Student: The target is the copper chaperone CopZ from Bacillaceae: MITRTFSITDFHKGDEARIEEILYDVWGVRNVEVNSNLGLATVSFDEKAASWQDFTQAVADSGFEVNG
The starting antibody Fv, with each chain numbered sequentially, is: VH: EVQLQQSGAELVRAGSSVKMSCKASGYIFDLSVINWVKQRPGQGLEWIGYIVPEIGLPKYNEKFKGKTTLTVDKSSSTAYMQLRSLTSEDSAVYFCARILVTTRTSKMDYWGQGTTLTVSS VL: DISMTQGTSSLSARLGDRVTISCRASQDIENDLNWYQQKPDGTVSLLIYYASNLQSGVPSRFSGSGSGTDYSLTISTLEQEDIATYFCQQTKGLPFTFGGGTKLEIK

Predicted structure:
């Protein structure tokens, strides 16, 4: 199990629930923490079930600019 | 035990640059952001910015853009702050402080001991 | 930027006094407010986070209250070790900003 963090540009408090939902829909996810005050999302996941790119791409596909 | 150990006091001439360090121990470095805070003598605290160790990307208070560069070395769990073009206004104590990214609270729960910078003419 | 104002820069009190330090934000910060203590030797530590939550290891004589723009730190019974400067900090938005500090002295 791995824990990784990425940044999300123009991410506001109203977006937190949506970002969490997107990340929890990725196979292998174990935990998600989002903090719009820092502009960061942190994901714990099973690296045998998912790659890190599965998480960052899911958020990017929903219209957010991501870095990490 | 969580510790942020900062580098020693610096006495430098105006116009030069200085680089100070903040070494983290007792926790997983990548699960935090490292903040830097300035305190001039007899004055309050000013937030300089933070760096996300996992990404290596800083975020700056606009007031300190151009003055500061924040970097990390993940292999040594160390954050660095460089100050350039030093003037007497840069004489201060500089703190590092962590915020964990594994919670939603944005609290600086551990601080380094501070690095005193004195800029001489 | 969100500005933070502490109503007094210096406060004198006697041992055993109840002490209240105020902090006002220029806008609603929704309890994203921390309190820090800086001892005379320069050491900084977290006391209170999210307006009213006591940080682990902090004595229960410290408490935080308030909401919206107005916040307070209270020391119920002042002790010698509480001689320090106290700072509020908002974390609602970047840049994070601190109040100017309140230096607490023994009368």
């Amino acid at each position: 199990m791995i824990t990784r963090t990425f940044s999300i540009t123009d991410f506001h408090k109203g977006d937190e629930a949506r970002i969490e939902e997107i990340l929890y829909d990725v196979w292998g996810v174990r935990n998600v923490e989002v903090n719009s005050n820092l502009g960061l999302a942190t994901v714990s996941f099973d690296e045998k079930a998912a790659s890190w790119q599965d998480f960052t791409q899911a958020v990017a596909d929903s219209g957010f600019e991501v870095n990490g | 035990e969580v510790q942020l150990q900062q580098s020693g006091a610096e006495l430098v001439r105006a116009g030069s640059s200085v680089k100070m360090s903040c070494k983290a121990s007792g926790y997983i470095f990548d699960l935090s952001v490292i903040n830097w805070v300035k305190q001039r003598p007899g004055q309050g605290l000013e937030w300089i910015g933070y760096i996300v160790p996992e990404i290596g990307l800083p975020k700056y208070n606009e007031k300190f853009k151009g003055k500061t560069t924040l970097t990390v070395d993940k292999s040594s769990s160390t954050a660095y702050m460089q100050l350039r073009s030093l003037t007497s206004e840069d004489s201060a104590v500089y703190f590092c402080a962590r915020i964990l990214v594994t919670t939603r609270t944005s609290k600086m729960d551990y601080w380094g001991q501070g690095t005193t910078l004195t800029v001489s003419s | 930027d969100i500005s933070m104002t502490q109503g007094t820069s210096s406060l004198s009190a006697r041992l055993g006094d109840r002490v209240t330090i105020s902090c006002r934000a220029s806008q609603d910060i929704e309890n994203d407010l921390n309190w820090y203590q800086q001892k005379p030797d320069g050491t900084v530590s977290l006391l209170i986070y999210y307006a009213s939550n006591l940080q682990s290891g902090v004595p229960s004589r410290f408490s935080g209250s308030g909401s919206g723009t107005d916040y307070s730190l209270t020391i119920s019974t002042l002790e010698q070790e509480d001689i320090a400067t106290y700072f509020c900090q908002q974390t609602k938005g970047l840049p994070f900003t601190f109040g100017g500090g309140t230096k607490l002295e023994i009368k």

Tutor: Every structure and outcome here is a computed prediction, with nothing measured in a lab.

Student: The first step is VH T103I, where the threonine only grazes target E33 and N35. What happens?

Tutor: Predicted binding is about the same, so the starting design remains the current lead. Isoleucine makes equally faint contact.

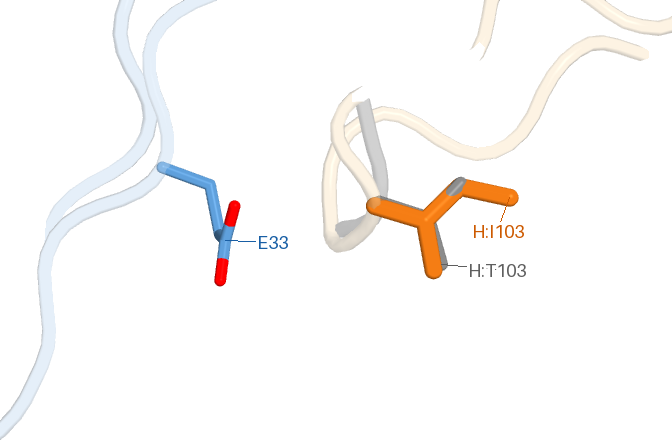
VH T103I near target E33, with the old side chain gray, the new one orange and target residues blue. Dashes in these pictures mark polar contacts in a single prediction; a bond that most other predictions lack is treated as absent in the text.

Student: What about VH V101T? The valine rests against target T42 and hydrogen-bonds to it through its backbone.

Tutor: That is predicted to strengthen binding and becomes the current lead. Threonine keeps the backbone bond, packs against target T5 and adds hydrogen bonds to T5 and T42. A hydroxyl on a similarly shaped side chain probably suits these polar strand residues.

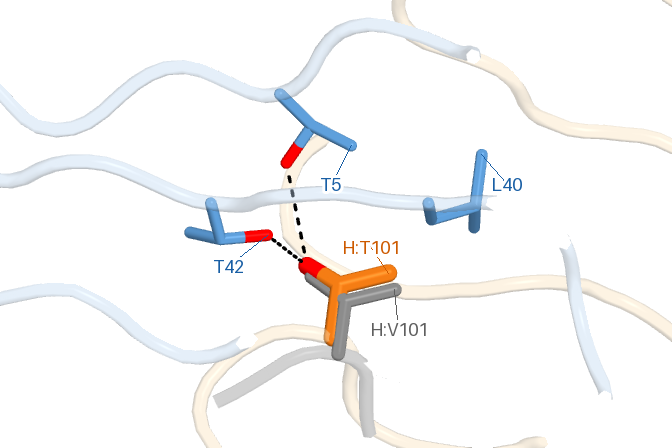
VH V101T with target T5, L40 and T42.

Student: Next come VH R104E, VH S106Q and VL D32E. Here R104 skims target E33, V34 and N35, while S106 hydrogen-bonds to target N35 and D32 to target N37.

Tutor: The variant scores far below the current lead. VH Q106 bonds to N37 instead, VL E32 loses steady contact, and VH E104 makes a backbone bond to E33 but brings like charges together. Repulsion and lost bonds may both contribute.

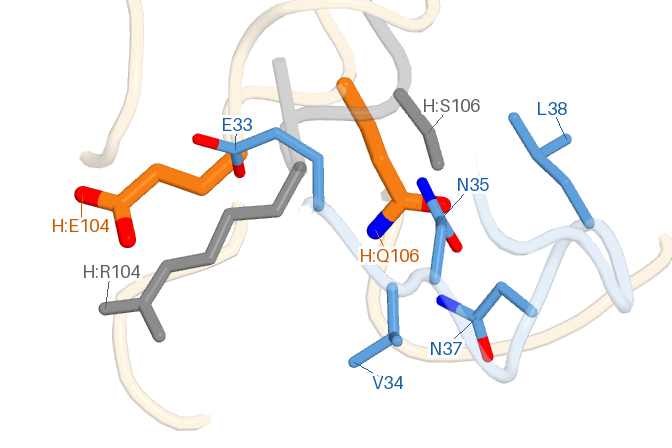
VH S106Q and R104E with target E33, N35 and N37.

Student: And VH E54D with VL K92N and L94Y? E54 forms a salt bridge with target R4 and bonds to the target's T5 backbone; the VL pair just brush target N37.

Tutor: This is expected to be a stronger binder, and all three carry forward. VH D54 keeps both bonds, VL N92 remains peripheral, and VL Y94 hydrogen-bonds to the backbone of target N37 and L38. Tyrosine's hydroxyl plausibly helps by gripping that loop, though no edit is isolated.

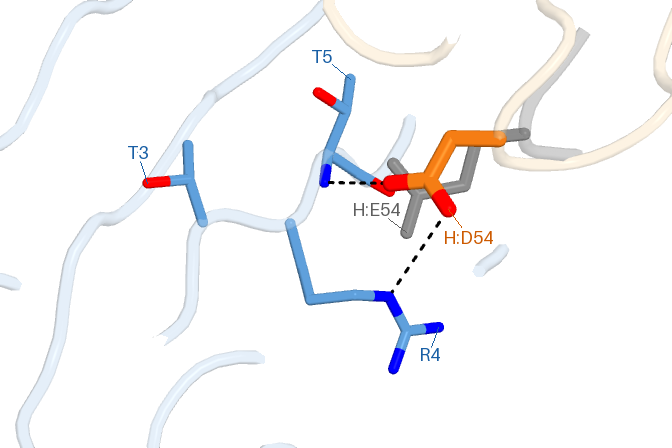
VH E54D with target T3, R4 and T5.

Student: How does VH G56E fare, at a glycine without steady target contact?

Tutor: It scores level with the current lead and is left out. Glutamate finds no partner either.

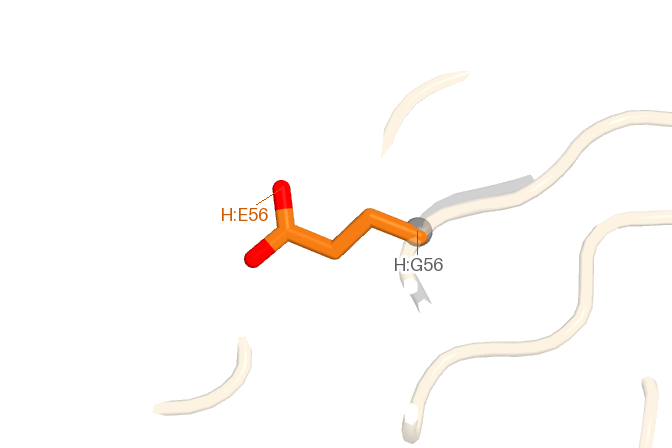
VH G56E, with no target residue close enough to draw.

Student: VH P58T replaces a proline that also lacks steady contact. Any effect?

Tutor: Predicted binding hardly moves, so proline stays. Threonine makes no lasting contact. VH I55 loses its packing against target T5, F6 and G68, which suggests that packing is dispensable.

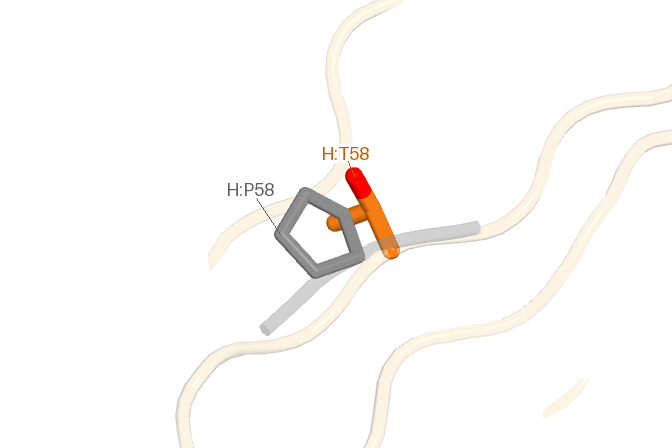
VH P58T, with no target residue in drawing range.

Student: Now take VH P53V and R104P. P53 has no stable contact, and R104 currently makes a backbone hydrogen bond to target N35.

Tutor: The pair outperforms the current lead in silico and replaces it. V53 still has no stable contact, and P104 loses the bond, only grazing target E33, V34 and N35. Contacts don't explain the gain; moving prolines might favor useful loop shapes.

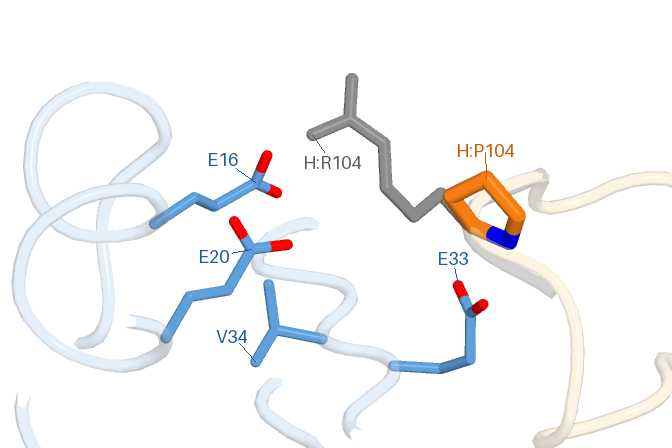
VH R104P with target E20, E33 and V34.

Student: What of VL N92D and Y94W? N92 lightly touches target K13 and N37, and Y94 bonds to the target backbone at N37 and L38.

Tutor: Binding is predicted to stay similar, and neither is kept. D92 forms a salt bridge with K13, while W94 keeps the N37 bond but swaps the L38 bond for packing. Gains and losses may cancel.

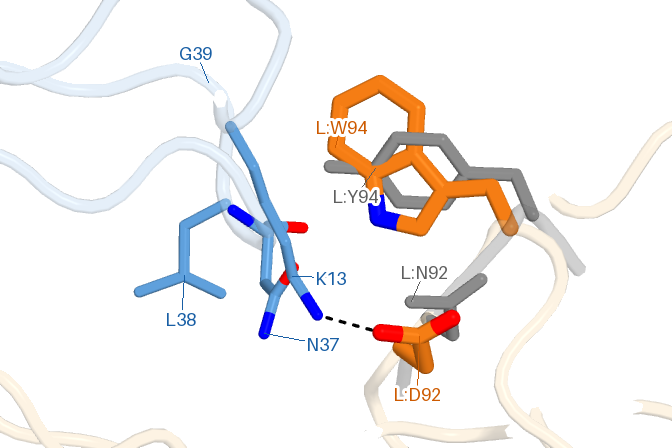
VL Y94W and N92D with target K13, N37 and L38.

Student: Suppose we take VH L31Y and S106N, where L31 leans on target T3 and S106 bonds to target N35.

Tutor: They are predicted to weaken binding and are dropped. Both contacts survive, and N106 adds packing against target N37, but VH T101 loses its side-chain bonds to target T5 and T42. The larger residues may nudge it out of place.

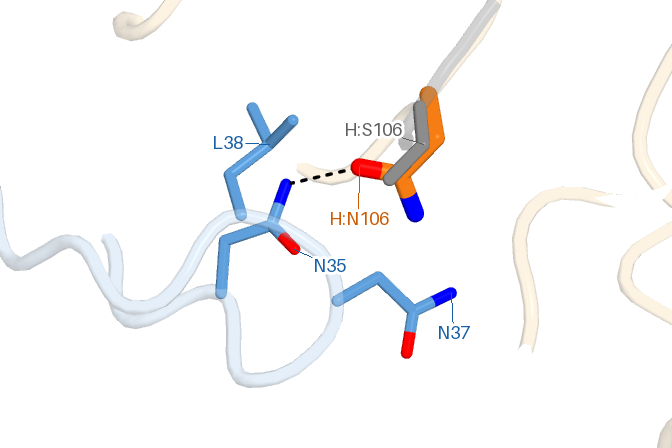
VH S106N with target N35, N37 and L38.

Student: And VH V52A with I99S? V52 packs against target L40, and I99 against target L38.

Tutor: Predicted binding is much weaker, so the current lead holds. A52 still reaches L40, but S99 loses steady contact, and VH T101 loses its bond to target T5. Other VH residues meet L38, yet the smaller side chains probably cover these leucines less well.

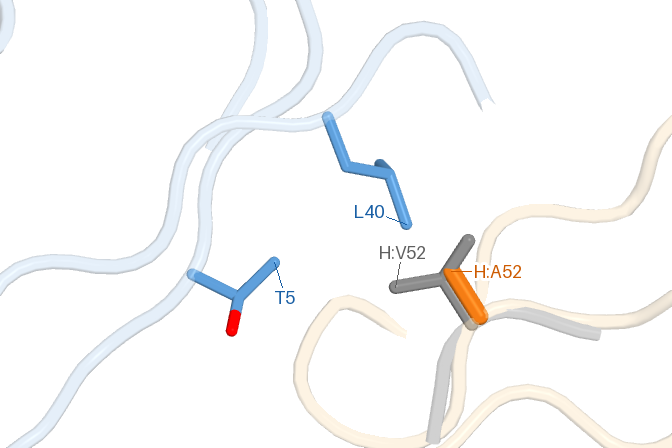
VH V52A with target T5 and L40.

Student: Consider VH L57Y, I99L and T102H. I99 sits against target L38; L57 just reaches target S7 and N67, and T102 target E33 and T42.

Tutor: This set underperforms badly in silico and is discarded. Y57 packs against S7 and N67, L99 still meets L38, and H102 stays marginal. The contacts leave the drop unexplained, though added bulk or altered branching could matter.

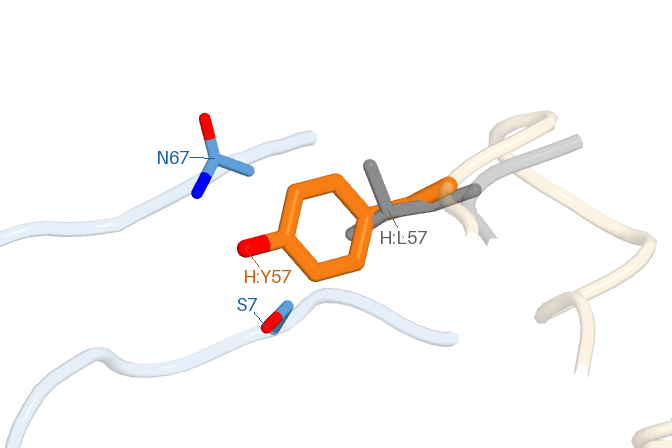
VH L57Y with target S7 and N67.

Student: What about VH L31F, D54Y and S106Y? L31 contacts target T3, D54 holds target R4 and T5, and S106 bonds to target N35.

Tutor: Expect a far weaker binder, and nothing carries forward. The prediction cannot place it reliably on the target, so new contacts are unknown. Losing the acid and crowding the interface with rings are plausible causes.

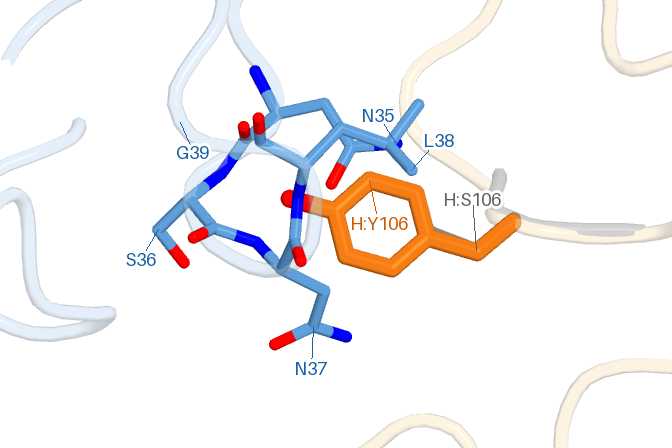
VH S106Y, overlaid on the earlier design's pose, with target N35, N37 and L38.

Student: And VH D54N alone? The aspartate pairs with target R4, packs against target T5 and bonds to its backbone.

Tutor: It scores below the current lead, so aspartate stays. Asparagine retains the T5 contacts but loses the salt bridge, and VH T101's side-chain bonds also disappear. With size nearly unchanged, the negative charge likely matters.

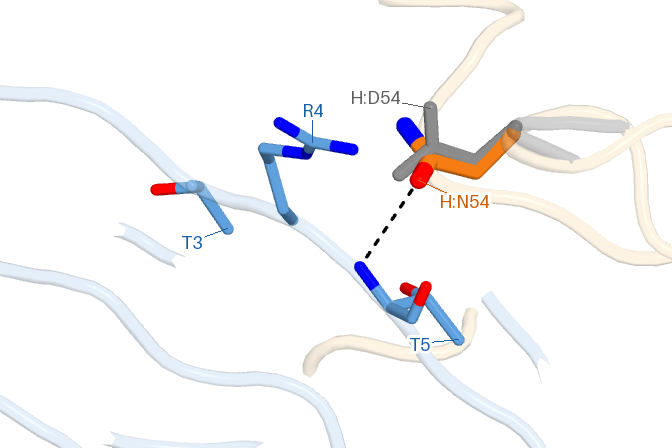
VH D54N with target T3, R4 and T5.

Student: Next are VH P104K, T105V and K107P. P104 skims target E33, V34 and N35, T105 brushes N35, and K107 lacks steady contact.

Tutor: Predicted binding is essentially unchanged, and none is adopted. K104 gains a salt bridge to target E20 and bonds to V34 and N35, while V105 and P107 add no contact. Lost loop rigidity might offset the new bonds.

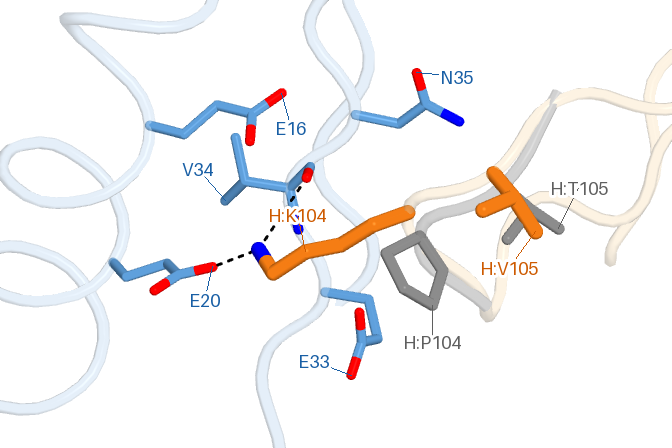
VH P104K and T105V with target E20, V34 and N35.

Student: How about VH L100A, at a leucine with no lasting target contact?

Tutor: It scores about even and is not kept. Alanine makes no contact either, so bulk seems unnecessary here.

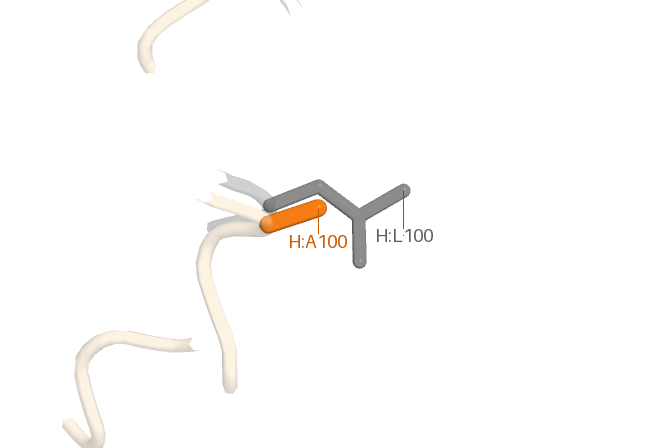
VH L100A, with no target residue near enough to show.

Student: Which design is best overall?

Tutor: The one with VH P53V, E54D, V101T and R104P plus VL K92N and L94Y. It has a confidently modelled interface and is predicted to bind far more strongly than the start: VH: EVQLQQSGAELVRAGSSVKMSCKASGYIFDLSVINWVKQRPGQGLEWIGYIVVDIGLPKYNEKFKGKTTLTVDKSSSTAYMQLRSLTSEDSAVYFCARILTTTPTSKMDYWGQGTTLTVSS VL: DISMTQGTSSLSARLGDRVTISCRASQDIENDLNWYQQKPDGTVSLLIYYASNLQSGVPSRFSGSGSGTDYSLTISTLEQEDIATYFCQQTNGYPFTFGGGTKLEIK

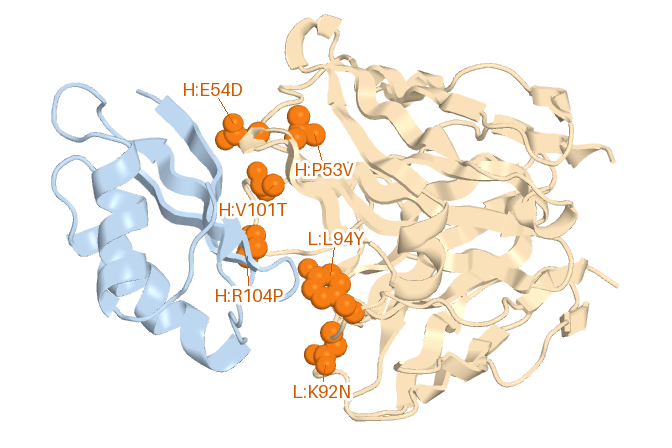
The final complex, with the target pale blue, the binder pale orange and changed side chains as orange spheres.

Student: So what does this target want?

Tutor: The predictions favor an acid at VH 54 facing target R4, and threonine at VH 101 bonding to target T5 and T42. They favor hydrophobic cover for target L38 and L40, from VH Y50, V52 and I99 and VL F96. Around target N35 to L38, they favor hydrogen bonds from a small VH S106 and from VL D32, T91 and Y94.

They argue against neutralizing VH 54. Less certainly, since these edits come in groups, they disfavor shrinking VH 52 and 99, enlarging VH 31 and 106, and placing an acid beside target E33.